The target was the bacterial addiction module toxin RelE.

Target sequence: MMMKYESTEEFARDYKKLLKKFPSLAEDFEVNKQYRIELFHFQKIDSNSIFEIQGVGNTSDLRFFKVKKFQCKSLKGRGAKSGIRIVYAYSPAEQKITFLEIYYKADQENEDRQRIVNFLSATGELSKK

Starting binder sequence: NELIKKIQEIEKKMKAFVDYIEEQFGADALDDDNDSPLAEAVDEIQWSFLIAAYHLIKEAEAQ

All structures and binding outcomes described here were predicted by computer, not measured.

## Design 1: L30Q/L50T

I would call L30Q/L50T a loser for predicted binding. In binder helix 2, L50 had rested against target Y35, R36, L39 and S47; the smaller, more polar threonine kept only Y35 and S47. The binder's new loop residue Q30 reached target N48, and its K15 paired with target D46. Thinner hydrophobic packing may have outweighed these gains, and the starting design stayed.

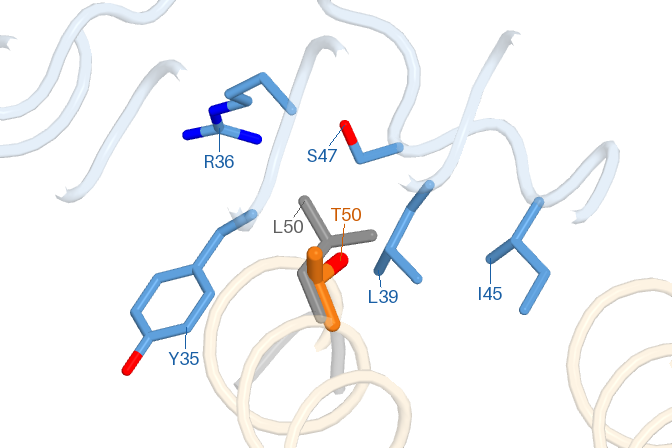
L50T beside target Y35, R36, L39 and S47, with the old side chain gray, the new one orange and target residues blue. The close-ups each come from a single predicted structure, whose polar contacts are dashed; the text goes by what most predictions agree on, which may be fewer bonds.

## Design 2: A39K/L50Y

A39K/L50Y, both in helix 2, was likely a setback for modelled binding. The binder could not be placed reliably, so its new contacts were unknown. Tyrosine may have crowded the leucine site, or lysine may have been repelled by target K81, which alanine had grazed. Neither swap was kept.

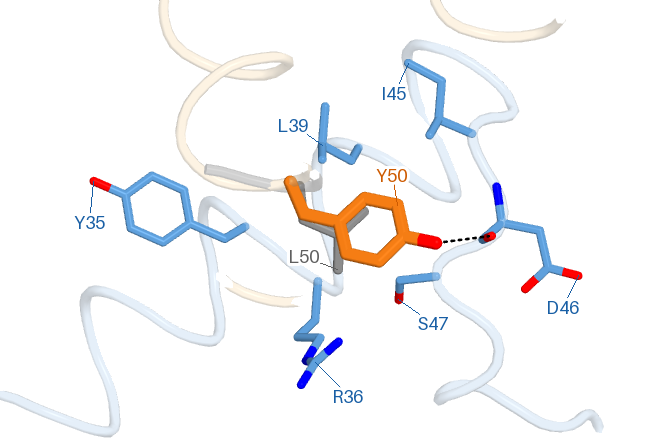
L50Y near target Y35, R36, L39 and S47.

## Design 3: Q8F/A39K

For Q8F/A39K, the predicted verdict was neutral. In helix 1, phenylalanine traded a hydrogen bond to the target Q43 backbone for packing on target I45. Binder K39 found no lasting partner; elsewhere, contacts with target A80 and K81 were lost and a salt bridge to target K76 appeared. The pair was dropped, but its tolerance of A39K cast suspicion on L50Y in design 2.

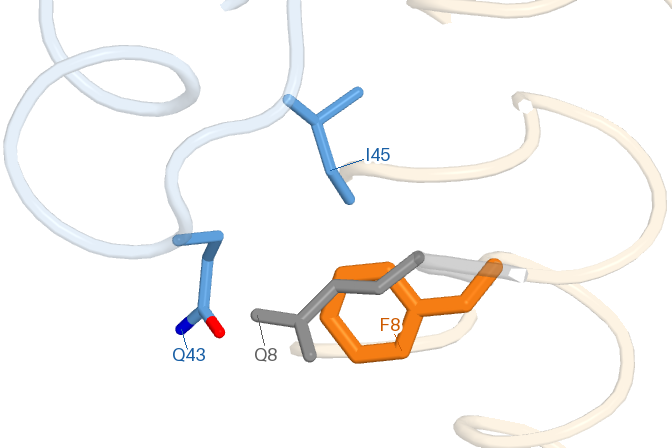
Q8F beside target Q43 and I45.

## Design 4: Q46M

I would rate Q46M neutral for predicted binding. In helix 2, methionine lay against target S47 as glutamine had. The binder's loop gained a backbone hydrogen bond to target K69 and lost one to K81, apparently an even exchange. The starting sequence remained the best design so far.

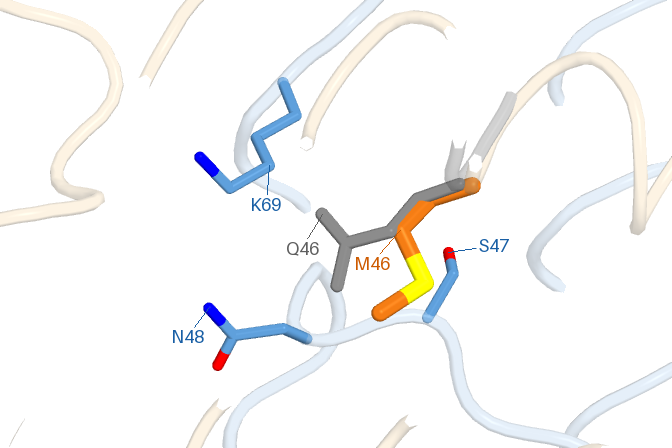
Q46M near target S47, N48 and K69.

## Design 5: A39S/E40I

A39S/E40I was predicted to be an improvement. In helix 2, serine's hydroxyl hydrogen-bonded to target K81, which alanine had only skimmed. Isoleucine brushed target G77 and K81, replacing a glutamate with no steady partner. The new bond was a plausible cause, although neither swap was tested alone. Both were carried forward.

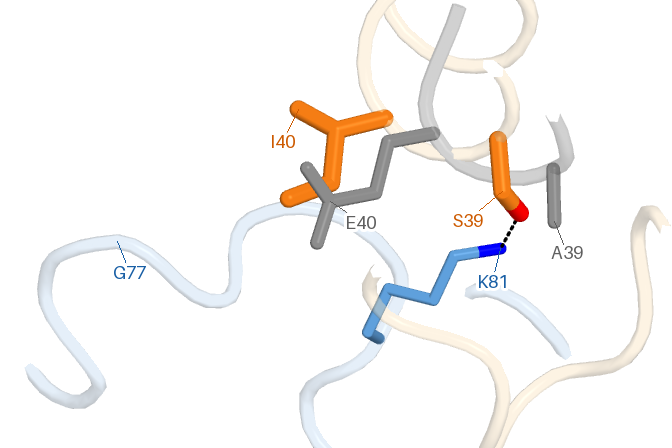
A39S/E40I beside target G77 and K81.

## Design 6: D35A/Y54Q

The computed verdict on D35A/Y54Q was destabilizing for binding. Alanine removed the loop's salt bridge to target R78. In helix 2, glutamine still reached target Q34, Y35 and L39, but without tyrosine's broad ring, and binder I4 and H55 lost packing contacts. Either swap could have been responsible, and both were discarded.

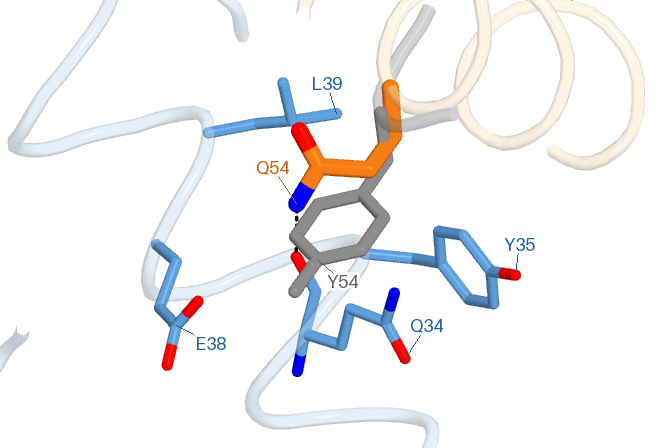
Y54Q near target Q34, Y35, E38 and L39.

## Design 7: E11Y/D32E/I51W/I57H

I would call E11Y/D32E/I51W/I57H a heavy loser for predicted binding. The original residues, spread over both helices and the loop, had contacted target I45 and D46, R85, Y35 and Q43, respectively. No dependable arrangement emerged for the variant. Bulky rings may have disturbed the fit, but the contacts could not identify a cause.

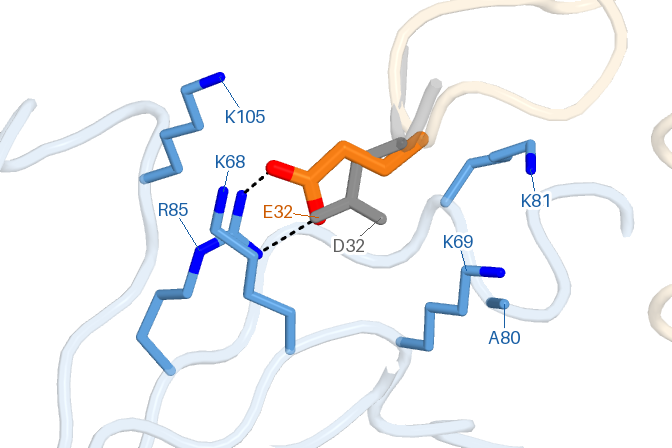
D32E near target K68, K69, K81 and R85.

## Design 8: D32T/I51V/A53K/Y54F

D32T/I51V/A53K/Y54F was likely a large setback for modelled binding. Threonine removed the loop charge that had paired with target R85. In helix 2, the swaps shortened a side chain on target Y35, put a charge near target L39 and removed binder Y54's hydroxyl. With the binder's placement uncertain, blame could not be assigned.

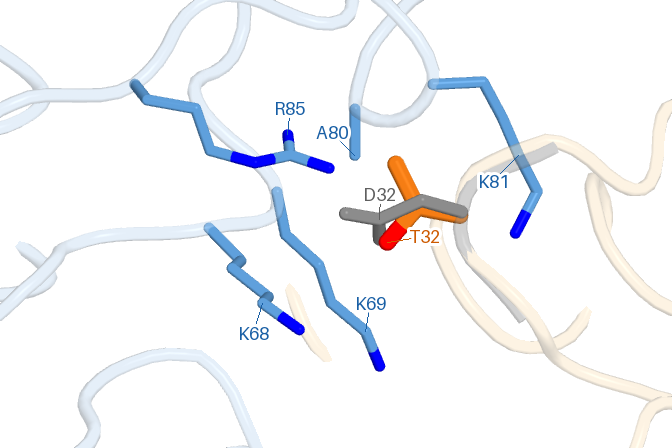
D32T, superimposed on the earlier design's pose, near target K69, K81 and R85.

## Design 9: D32E

For D32E alone, the prediction was neutral. The longer acid preserved the loop's salt bridge to target R85 and added a hydrogen bond to the target G83 backbone, without evident benefit. This suggested that design 7's loss involved its other swaps. Design 5 remained the best design so far.

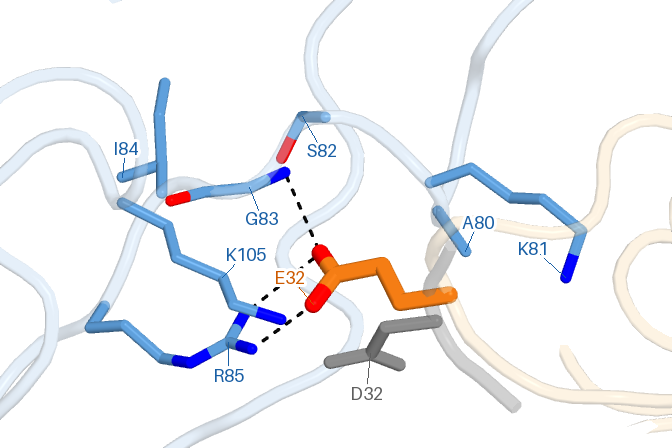
D32E beside target G83 and R85.

## Design 10: A53R/Y54H

I would count A53R/Y54H as a large loss in predicted binding. In helix 2, A53 had lightly touched target L39, while Y54 had covered target Q34, Y35 and L39. A long, charged arginine and a smaller, more polar ring probably suited this patch poorly, though no trustworthy structure confirmed it.

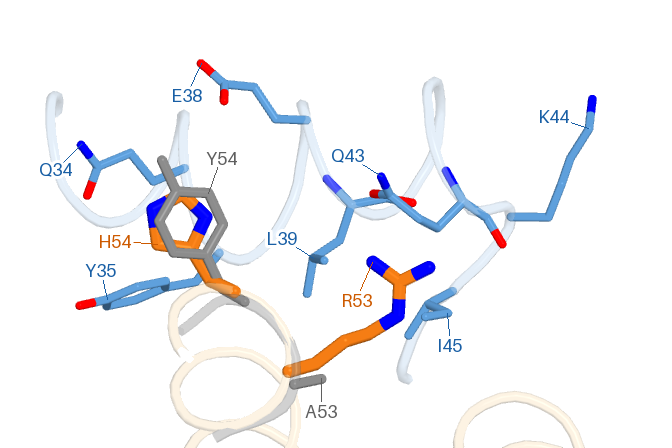
A53R/Y54H, overlaid on the earlier design's pose, near target Q34, Y35, L39 and Q43.

## Design 11: D31E/Y54L/K58A/E61Q

D31E/Y54L/K58A/E61Q was computed to be strongly destabilizing for binding. In the loop, E31 added a salt bridge to target K68. In helix 2, however, leucine retained target Q34 and Y35 but lost L39, while positions 58 and 61 made little or no contact before or after. Binder I4 also left target Q43. Losing the tyrosine was a reasonable, unproven explanation.

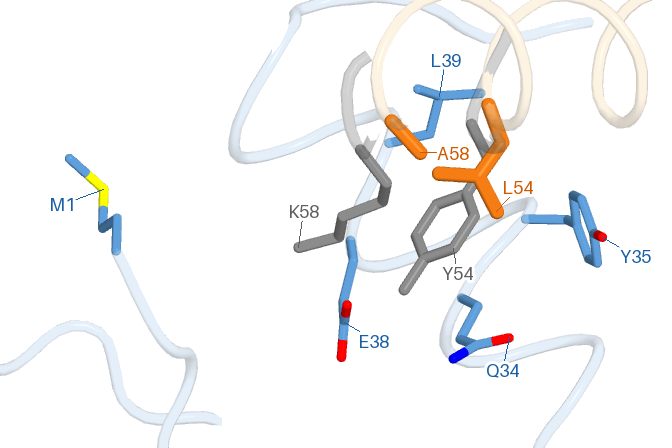
Y54L/K58A with target Q34, Y35, E38 and L39.

## Design 12: E11N

I would call E11N a winner for predicted binding. In helix 1, asparagine kept glutamate's packing on target I45 and its hydrogen bond to the target D46 backbone, while binder Q8 gained contact with that same isoleucine. Removing a negative charge beside the acidic D46 may have relieved repulsion. The swap joined A39S/E40I.

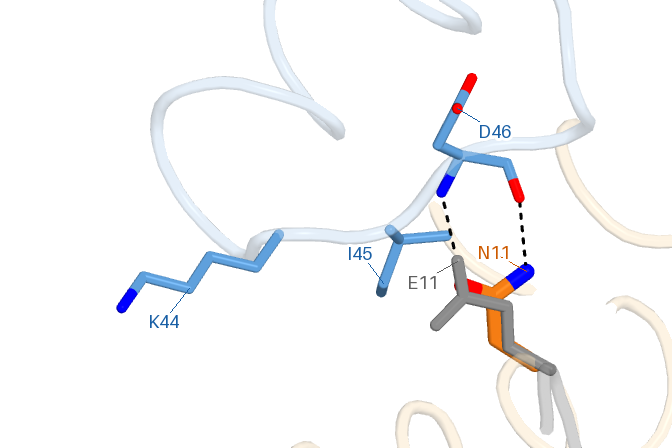
E11N beside target K44, I45 and D46.

## Design 13: I51V

I51V was likely a wash for modelled binding. Valine, one carbon smaller, still leaned on target Y35 from helix 2, so either branched hydrophobic residue seemed sufficient. Isoleucine was retained.

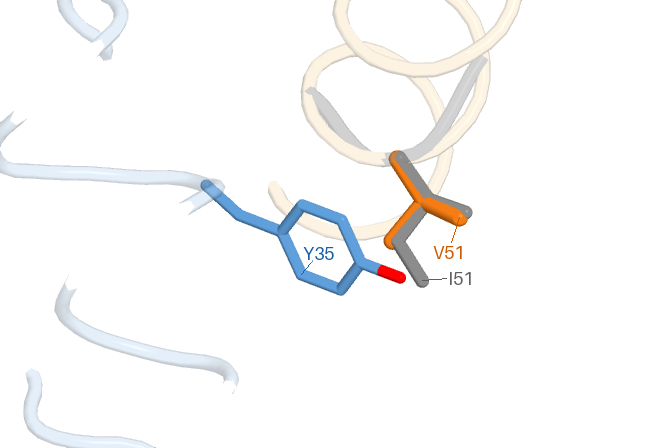
I51V beside target Y35.

## Design 14: I4V/D35H/I45N/Q46M

The predicted verdict on I4V/D35H/I45N/Q46M was stabilizing for binding. In helix 1, valine maintained contact with target Q43. In the loop, histidine exchanged a salt bridge with target R78 for packing on target K81. In helix 2, position 45 still had no steady partner, and methionine stayed against target S47 while giving up hydrogen bonds to target S47 and K69.

Elsewhere, binder K15 and D32 gained salt bridges to target D46 and K69, respectively, and the binder L30 backbone bonded to that lysine, although binder Q8 slipped off target I45. These indirect changes may have supplied the advantage. Q46M had been neutral earlier, and no single swap could be credited. All four were carried forward.

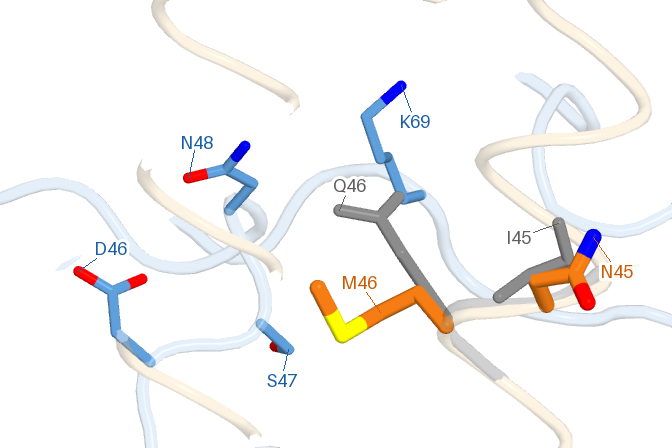
I45N/Q46M near target D46, S47, N48 and K69.

## Design 15: D32F/L50D

I would judge D32F/L50D a loser by a wide margin for predicted binding. Phenylalanine touched target K105 but forfeited the loop's salt bridges to target K69 and R85. In helix 2, aspartate paired with target R36 and hydrogen-bonded to S47, yet lost leucine's contact with target Y35. The new bonds apparently could not repay these losses.

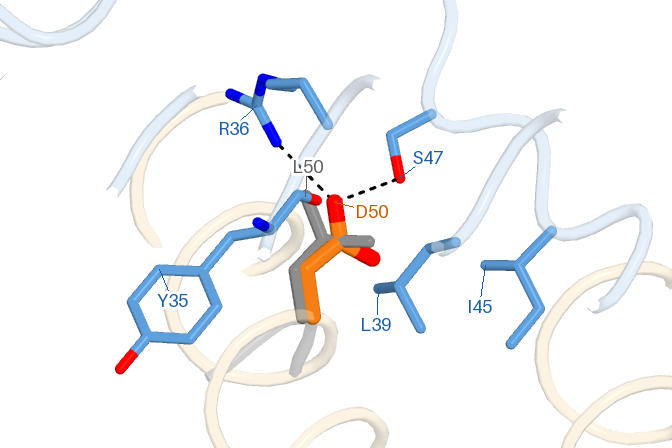
L50D near target Y35, R36, L39 and S47.

## Design 16: N11Y/L30F/H35D/L50V

N11Y/L30F/H35D/L50V was predicted to be a major setback. In helix 1, tyrosine lost the hydrogen bond to target D46, and binder K15 lost its salt bridge there. In the loop, F30 kept the backbone bond to target K69, and D35 regained target R78. In helix 2, valine reached only target L39, again suggesting that the site needed leucine's reach, though the swap was not isolated.

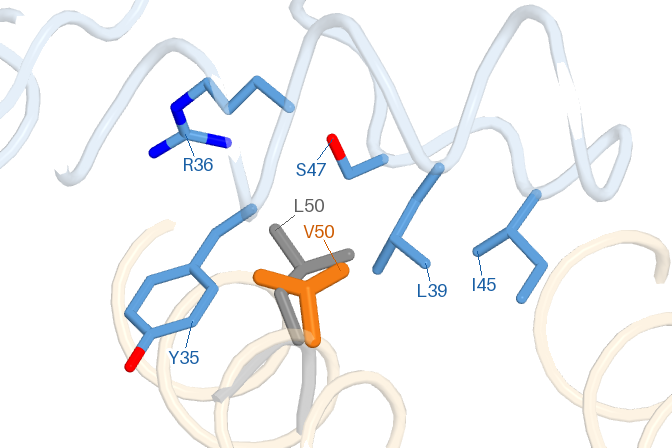
L50V near target Y35, R36, L39 and S47.

## The resulting binder

Design 14 was the best overall, carrying I4V/E11N/D35H/A39S/E40I/I45N/Q46M. It had a confidently modelled interface and far better predicted binding than the start.

Final binder sequence: NELVKKIQEINKKMKAFVDYIEEQFGADALDDDNHSPLSIAVDENMWSFLIAAYHLIKEAEAQ

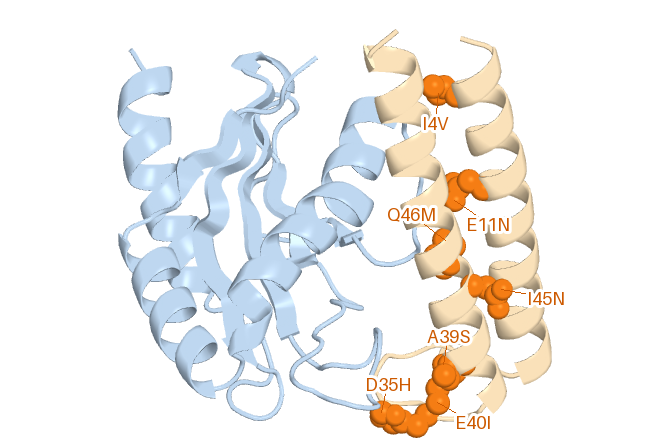
The final complex, with the target pale blue, the binder pale orange and side chains changed from the start as orange spheres.

The predictions favored a hydrophobic and aromatic face on binder helix 2, where W47, L50, I51, Y54 and H55 gathered around target Y35. Position 51 accepted valine, and W47 and H55 were never varied. Every design replacing L50 or Y54 fared worse, although each included other swaps.

Around this core, the predictions favored polar complementarity: an acid at binder position 32 facing target R85, the unvaried binder D43 facing target K69 and K81, and a neutral asparagine at binder position 11 beside target D46. Binder S39, introduced with I40, offered a hydroxyl to target K81. The changes to avoid, judging from combined swaps, were shrinking, enlarging or charging binder position 50, replacing Y54, removing the acid at 32, and placing tyrosine at 11 or a long basic side chain at 53.